The target was a DUF3718 domain-containing protein from Ferrimonas.

Target sequence: MKTLLLASAVLMTTTVGATEFVAADNSRETKLCMAAATANTLQMNVAIDRSGYKLQSIARGIACNDEPINFFAARYNDDQRVVDRLNRHSRTKAKVNITDLARNENKTIIIGGSAVQ

Starting antibody Fv, numbered sequentially along each chain: VH: QVQLVQSGAEVKKPGSSVKVSCKASGGTFGFRRFSWVRQAPGQGLEWMGWILTGAGTTNYAQKFQGRVIITADESSNTAYMELNSLKSEDTAVYYCAKHASPSDLDDDPNAFLIIAIWGQGTMVTVSS VL: DIVLTQTPLSLPVSLGDQASISCRSSQSLLAKIAELLFHWYLQKPGQSPKLLIYKASNRFSGVPDRFSGSGSGTDFTLKISRVEAEDLGVYFCSQPSLSLTYTFGAGTKLELK

Here is the predicted structure of the unmutated complex.
């Protein structure tokens, strides 16, 4: 093993408050999940546009850390507009008041996204 | 409180296939990650692969790629592992195991990474 | 593939002894990420494995407080402050890759002298 493997293992991270979110990979599904946890409405719009997915396909077809993206957003994102938008296009709506768990102080959260086949 | 109950022991001939079932009860089945792990007699644990139910996504250990097929049936809350082209060295106890959900670990967001709840195991004996 | 090296492979004890089991990972990760991925399992004789410690130091539900885990970087330790008969069995460490491929250590058999 060479030091080059360590350099190639640089992870994409985003910090919100004391919480650090770490992308497990560079897939568009994981990028959408990172945005679902951390983005404001404008940043989420950009992430959706760059993903190449339609919003309905995202809301119904993306899982983040093994839960539907709208539930994931409701758990971690404090911008209710992001949560509400995903909810409107989802099959099952997440409750909008599931917030106090995600922003634990000094936590590191690894994010992995998956698409329904 | 999830329980995993696996199908019974099997005796197989070399070159044949086996399909082991794992029925989940006491919790939700969709969007849950199930791993298959085997243990040869007197040996350690060897991860074979997982499935994410709901999404249908699988990931297989390289050693088993091409021989293992992991599937799930949402209507029966059952995961399956099929191992083809059996050899005598495939004699082992085969475990299904569910990865944790946040509710299993005080709402821990990293729970999906953790293999947490194990079935009772299924002995598969491959002999000529 | 990730290699997890456990030491010792066999640990003879008397009941009431302190016990310490080590595991070294070949995976080079930032220390806080390495901890999140590191877990311990106990397989008692004739039973399936059970989760014991997750994320290096957190006891799973029902695990007595005589079990403690620690470690950072590539080196992780499981300690038992006073071994009881129900603690006998094989201890496995595990650390998945970020792509969710899983490896187990070879195991440490905790057994009576």
């Amino acid at each position: 093993m060479k030091t080059l493997l360590l350099a190639s293992a640089v992870l994409m991270t985003t910090t919100v408050g004391a919480t650090e979110f770490v992308a497990a990979d560079n897939s568009r599904e994981t990028k959408l999940c990172m945005a679902a946890a951390t983005a404001n409405t404008l940043q989420m719009n950009v992430a959706i546009d760059r993903s190449g997915y339609k919003l309905q396909s995202i809301a119904r077809g993306i899982a983040c850390n093994d839960e539907p993206i709208n539930f994931f957003a409701a758990r971690y994102n404090d911008d209710q507009r992001v949560v509400d938008r995903l909810n409107r296009h989802s099959r099952t709506k997440a409750k909008v008041n599931i917030t106090d768990l995600a922003r634990n102080e000094n936590k590191t959260i690894i994010i992995g996204g998956s698409a329904v086949q | 409180q999830v329980q995993l109950v696996q199908s019974g022991a099997e005796v197989k001939k070399p070159g044949s296939s086996v399909k082991v079932s794992c029925k989940a009860s006491g919790g939700t089945f969709g969007f849950r990650r199930f791993s298959w792990v085997r243990q040869a007699p007197g040996q350690g644990l060897e991860w074979m692969g997982w499935i994410l139910t709901g999404a249908g996504t699988t990931n297989y250990a390289q050693k088993f790629q091409g021989r293992v097929i992991i599937t799930a049936d949402e209507s029966s809350n059952t995961a399956y592992m099929e191992l083809n082209s059996l050899k005598s060295e495939d004699t082992a106890v085969y475990y299904c195991a569910k990865h944790a959900s946040p509710s299993d670990l005080d709402d821990d967001p990293n729970a999906f990474l953790i293999i947490a709840i194990w079935g009772q195991g299924t002995m598969v004996t491959v002999s000529s | 593939d990730i290699v997890l090296t456990q030491t010792p492979l066999s640990l003879p004890v008397s009941l009431g002894d302190q016990a310490s089991i080590s595991c070294r990972s070949s995976q080079s990760l930032l220390a806080k990420i390495a901890e999140l991925l590191f877990h311990w399992y106990l397989q008692k004789p004739g039973q399936s494995p059970k989760l014991l410690i997750y994320k290096a130091s957190n006891r799973f539900s029902g695990v007595p407080d005589r079990f403690s885990g620690s470690g950072s970087g590539t080196d992780f330790t499981l300690k038992i402050s006073r071994v009881e008969a129900e603690d006998l069995g094989v201890y496995f460490c595990s650390q998945p890759s970020l792509s969710l491929t899983y490896t187990f250590g070879a195991g440490t058999k905790l057994e009576l002298k």

All structures and binding changes described here were computed predictions, not measurements.

Predicted binding under heavy L52→H/N110→E was severely impaired relative to the starting design, the first incumbent. Heavy L52 had rested against target D66, and heavy N110 had hydrogen-bonded to the backbone of target T108 and I110. The variant had no reliable pose. Glutamate is longer than asparagine and lacks its amide donor, a plausible cause, but the mutations could not be judged separately.

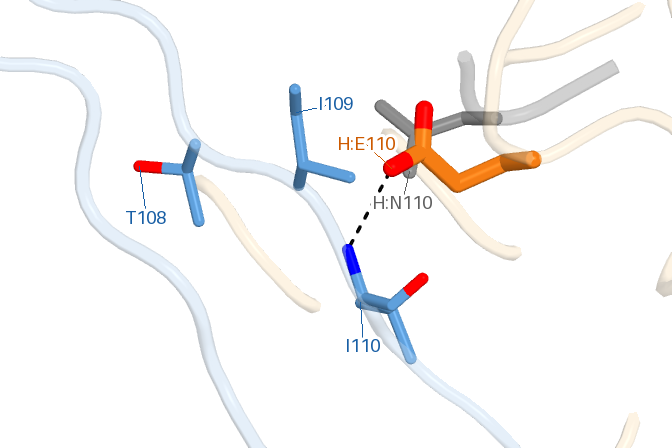
Heavy N110→E beside target T108, I109 and I110, with the old side chain gray, the new one orange and the target blue. Each close-up shows one of several predicted models, with close polar atoms joined by dashes; a bond that most other predictions lack is treated as absent in the text.

Light I33→V/P96→V came out weaker than the incumbent in the prediction. Light I33 had lain against target V22, whereas the shorter valine only grazed target I110, and light L98 also lost target I110. Light 96 made no lasting contact in either form, although replacing its proline may have altered the loop.

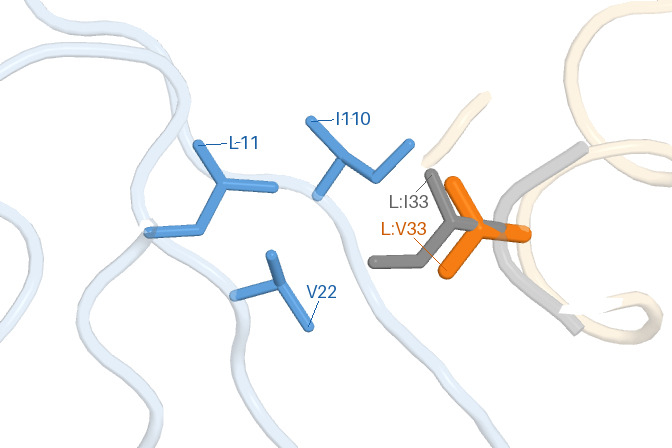
Light I33→V with target L11, V22 and I110.

With heavy T57→L/N110→Y, the modelled hold on the target loosened drastically. Heavy T57 had only brushed target S114, A115 and Q117, while heavy N110 had bonded to the target backbone. No dependable pose emerged, which cast further suspicion on replacing the asparagine, though it had again changed in company.

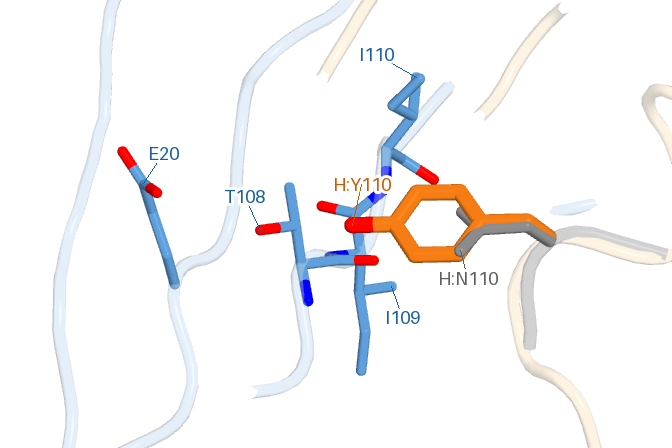
Heavy N110→Y laid onto the earlier design's pose, with target E20, T108, I109 and I110.

The heavy L52→K/light L36→P variant was predicted to be a worse binder than the incumbent. It sat differently on the target, with heavy K52 forming a salt bridge to target E20 where the leucine had touched target D66. Light P36 kept none of the leucine's packing against target T108 and I110. The new charge pair therefore belonged to another pose and did not supplement the original interface.

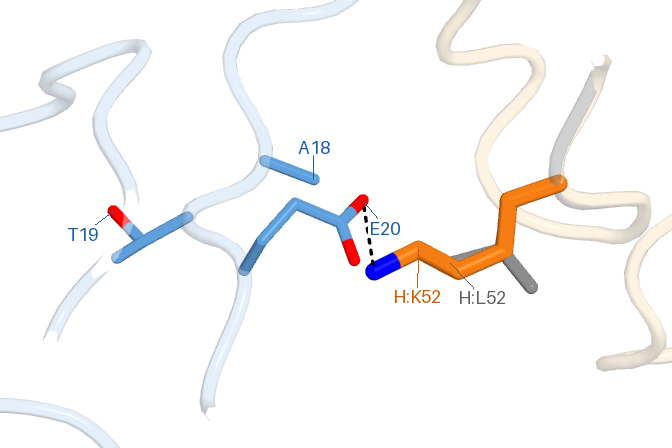
Heavy L52→K near target A18, T19 and E20, with the old binder laid onto the new pose.

The design with heavy L52→R/L113→N was predicted to underperform the incumbent by a wide margin. Heavy R52 left target D66 to touch and hydrogen-bond with target S114. Heavy N113 gave up the leucine's contact with target I110, a nonpolar side chain poorly suited to an amide neighbour. Either change could have been costly.

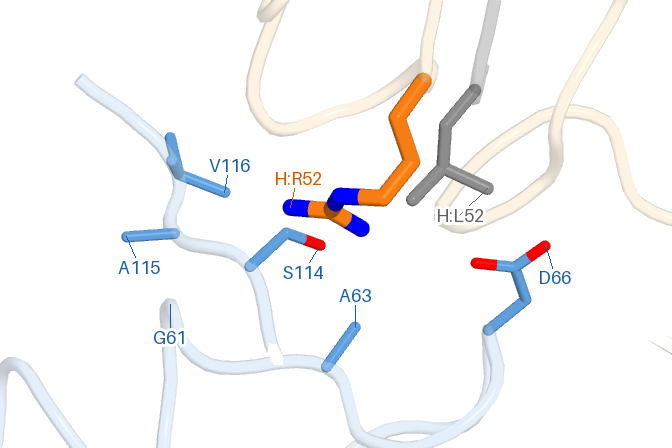
Heavy L52→R with target A63, D66, S114 and V116.

Computed binding under heavy P109→Q was impaired. The proline had packed against target Y76 and I109 and made a backbone hydrogen bond to target N65. Glutamine kept the packing and bonded to target R75 and Y76, but the N65 bond disappeared, as did the light L98 contact with target I110. The rigid proline probably held CDR-H3 in a shape worth more than the new bonds.

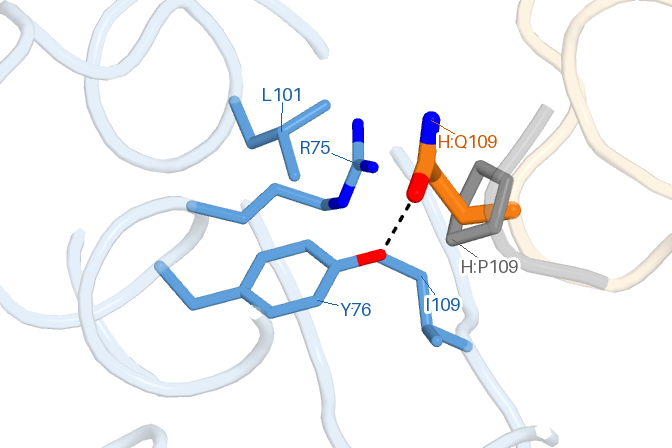
Heavy P109→Q with target R75, Y76 and I109.

Against the incumbent, heavy R33→Y/light L36→Y was far weaker in the model. Heavy R33 had formed a salt bridge with target D66; the neutral tyrosine instead touched target N65 and bonded to its backbone. Light Y36 kept target T108 but not I110. Heavy T57 gained target S114, while heavy P109 lost target N65 and Y76, and light L98 lost target I110. The missing salt bridge was a plausible but unisolated cause.

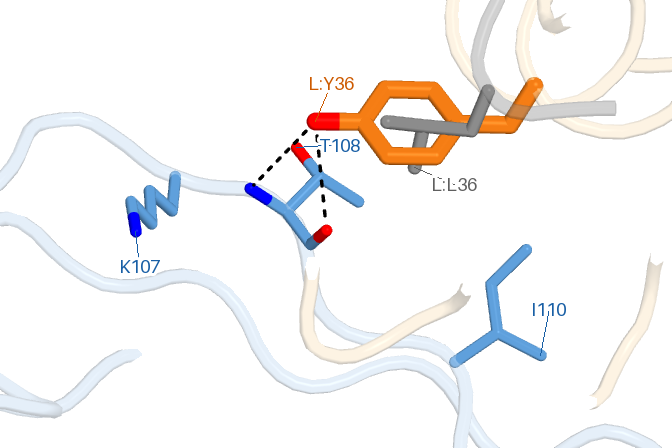
Light L36→Y with target K107, T108 and I110.

With light L37→R, the predicted hold loosened greatly. Arginine still lay against target I110, as the leucine had, but heavy P109 lost target Y76 and light L98 lost target I110. A long, charged side chain on this hydrophobic patch probably paid a price for shedding water and disturbed its neighbours.

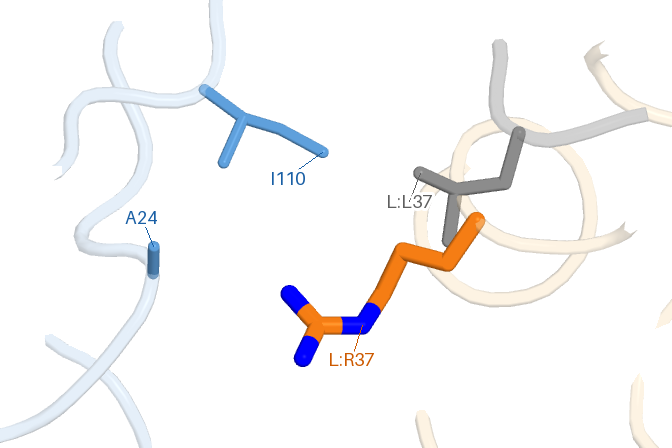
Light L37→R with target A24 and I110.

The heavy N110→V/light L98→I variant looked, by prediction, like a much worse binder than the incumbent. No trustworthy pose was found. Valine had no side-chain group to reproduce the asparagine's bonds to the target backbone. Isoleucine kept the nonpolar character of light L98, which had touched target L11 and I110, but its different branching may also have mattered.

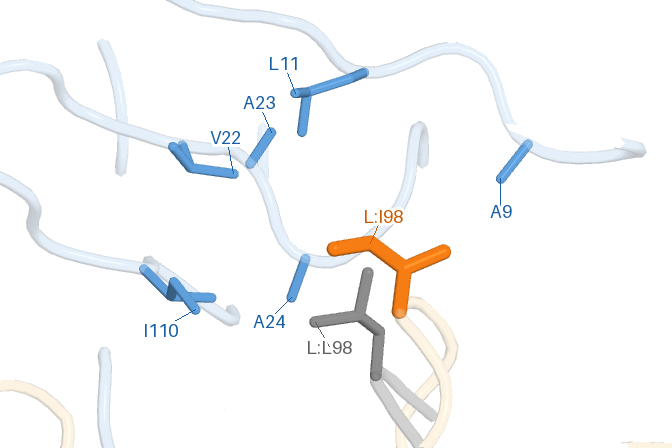
Light L98→I with target L11, V22, A24 and I110.

The design with heavy F31→Y/light S99→G was predicted to outbind the incumbent, and replaced it. Heavy Y31 kept the ring's packing against target A63 and P68, though not V116. Light S99 had made no stable contact; the glycine skimmed target A24, and light L98 now packed there too, while heavy P109 lost target Y76. Glycine may have let CDR-L3 settle closer, but neither mutation could be credited alone.

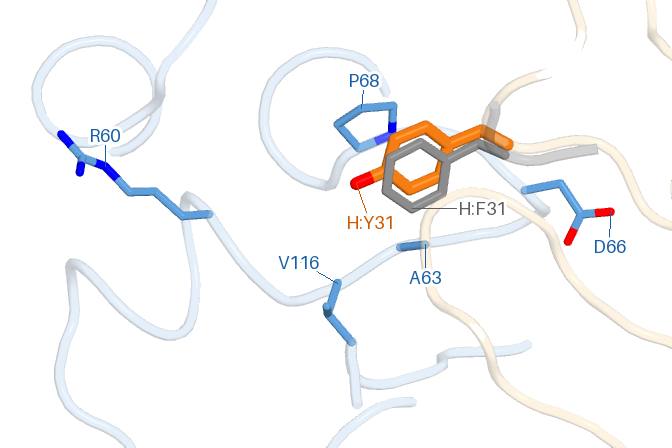
Heavy F31→Y with target A63, D66, P68 and V116.

Modelled binding under heavy L52→R/L113→I was badly impaired. This time heavy R52 kept target D66 while also touching and bonding to target S114, and heavy I113 stayed on target I110. The contacts did not explain the loss. Arginine was common to both such pairs, suggesting it fitted poorly at heavy 52 despite the nearby aspartate.

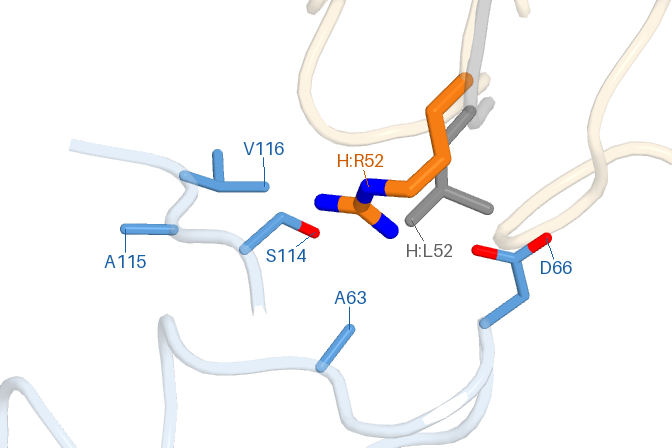
Heavy L52→R with target A63, D66 and S114.

Heavy Y31→N/G56→S was computed to be weaker than the incumbent. The small, polar heavy N31 surrendered the ring's packing against target A63 and P68 and only brushed target D66. Heavy S56 lost the glycine's faint contact with target Q117. Reduced bulk at heavy 31 seemed the likelier cause, although serine could have strained a turn that needed glycine.

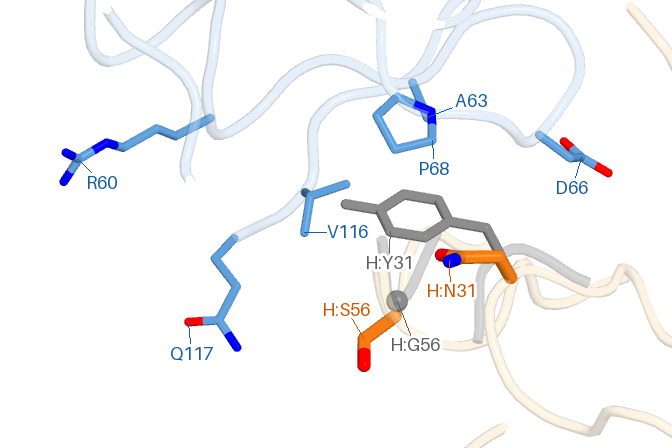
Heavy Y31→N/G56→S with target A63, D66, P68 and Q117.

With heavy N110→F, the expected hold on the target loosened sharply. Once more there was no reliable pose, and here no second mutation shared the blame. Together with glutamate, tyrosine and valine, this suggested that the backbone of target T108 and I110 needed a compact amide able to both donate and accept hydrogen bonds.

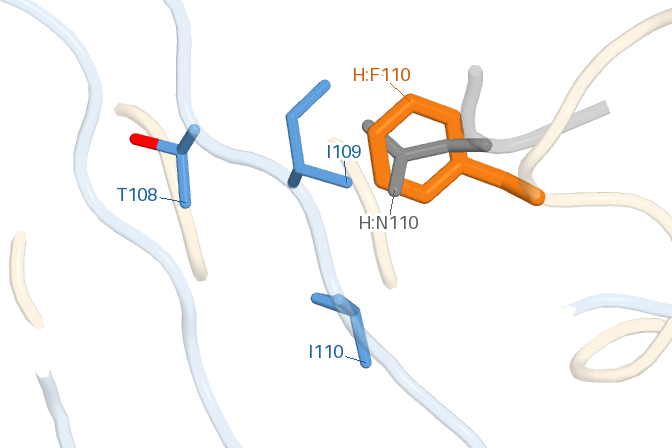
Heavy N110→F with target T108, I109 and I110.

The heavy P102→L/light L36→Y variant looked like a better binder in the prediction and became the incumbent. Heavy L102 reached target R75, where the proline had made no consistent contact, and light Y36 kept target T108 but not I110. Heavy Y31 gained target D66, heavy P109 regained target Y76, and light I33 took up target I110 as light L98 left it. Light Y36 was evidently tolerable, which pointed to heavy R33→Y as the problem in its earlier pairing, though its own benefit remained unproven.

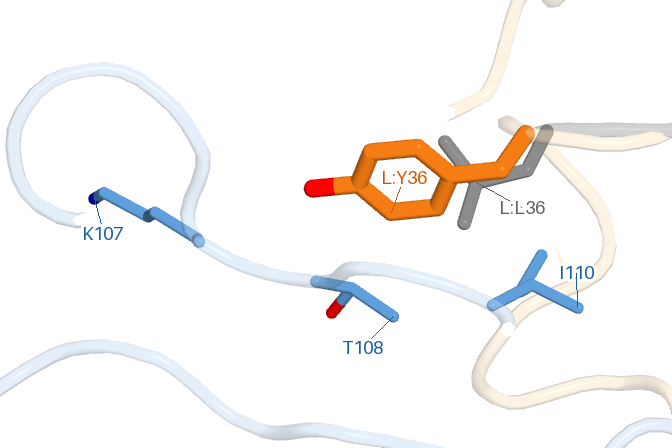
Light L36→Y with target K107, T108 and I110.

The design carrying heavy A55→L was predicted to outbind the incumbent and took its place. In that incumbent, alanine had merely grazed target A115 and V116. Leucine packed against target G61, I62, A63 and V116, and its backbone bonded to that of target Q117, as alanine's had in the starting design. Heavy P109 lost target Y76 again. The larger side chain apparently filled unused nonpolar space and steadied CDR-H2.

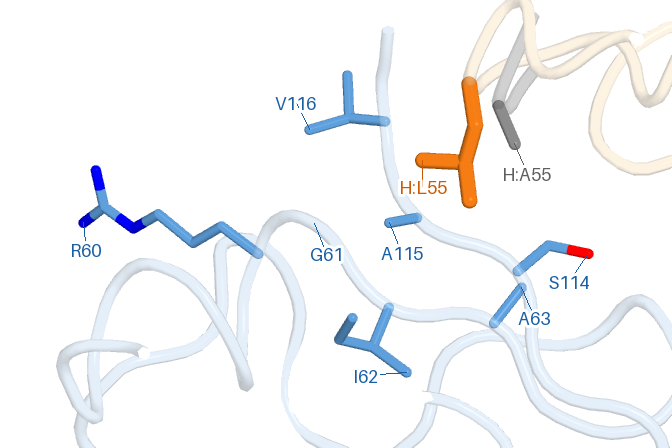
Heavy A55→L with target G61, I62, A63 and V116.

Predicted binding under heavy Y31→M was essentially preserved, and the incumbent stayed. Methionine kept target E67 and P68 but let go of target A63 and D66, while heavy L55 traded target G61 for S114. A sizeable nonpolar side chain seemed sufficient at heavy 31, even without a ring.

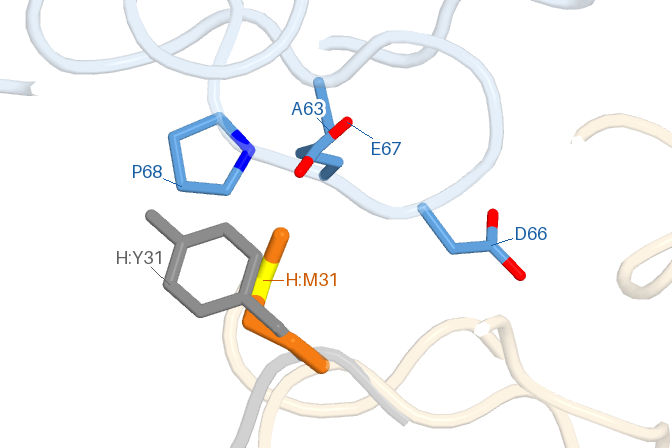
Heavy Y31→M with target A63, D66, E67 and P68.

The best design carried heavy F31→Y/A55→L/P102→L and light L36→Y/S99→G. Its interface was modelled with confidence, and its predicted binding was far better than that of the start.

Final sequence: VH: QVQLVQSGAEVKKPGSSVKVSCKASGGTFGYRRFSWVRQAPGQGLEWMGWILTGLGTTNYAQKFQGRVIITADESSNTAYMELNSLKSEDTAVYYCAKHASLSDLDDDPNAFLIIAIWGQGTMVTVSS VL: DIVLTQTPLSLPVSLGDQASISCRSSQSLLAKIAEYLFHWYLQKPGQSPKLLIYKASNRFSGVPDRFSGSGSGTDFTLKISRVEAEDLGVYFCSQPSLGLTYTFGAGTKLELK

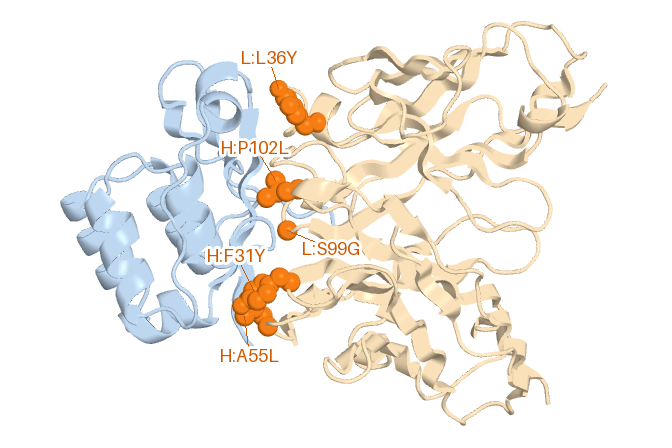
The final complex, with the target pale blue, the binder pale orange and the side chains that differ from the start as orange spheres.

The predictions favored a few precise polar contacts surrounded by nonpolar packing. Heavy N110 was the position most worth preserving, for its bonds to the backbone of target T108 and I110. Heavy P109 supported a backbone bond to target N65, and heavy R33 supplied the salt bridge to target D66, with heavy L52 and F112 packed alongside. Light K32 paired with target E20 in both the starting and final designs but was never varied.

Around target I110, the favored design used hydrophobic or aromatic side chains: heavy F112 and L113, and light I33, Y36 and L37. Light L98 covered target L11. The predictions also favored leucine over alanine at heavy 55, against target G61, I62, A63 and V116, the only gain traced to a single mutation. Bulk at heavy 31, as tyrosine or methionine, suited target P68. Heavy L102 and light G99 belonged to improved pairs, but neither made a firm contact in the final model.

The predictions argued against replacing heavy N110, putting glutamine at heavy 109 or putting arginine at light 37. Less directly, they disfavored removing the charge at heavy 33, placing basic residues at heavy 52, and shrinking heavy 31 or light 33. New hydrogen bonds or salt bridges did not rescue designs that gave up these features.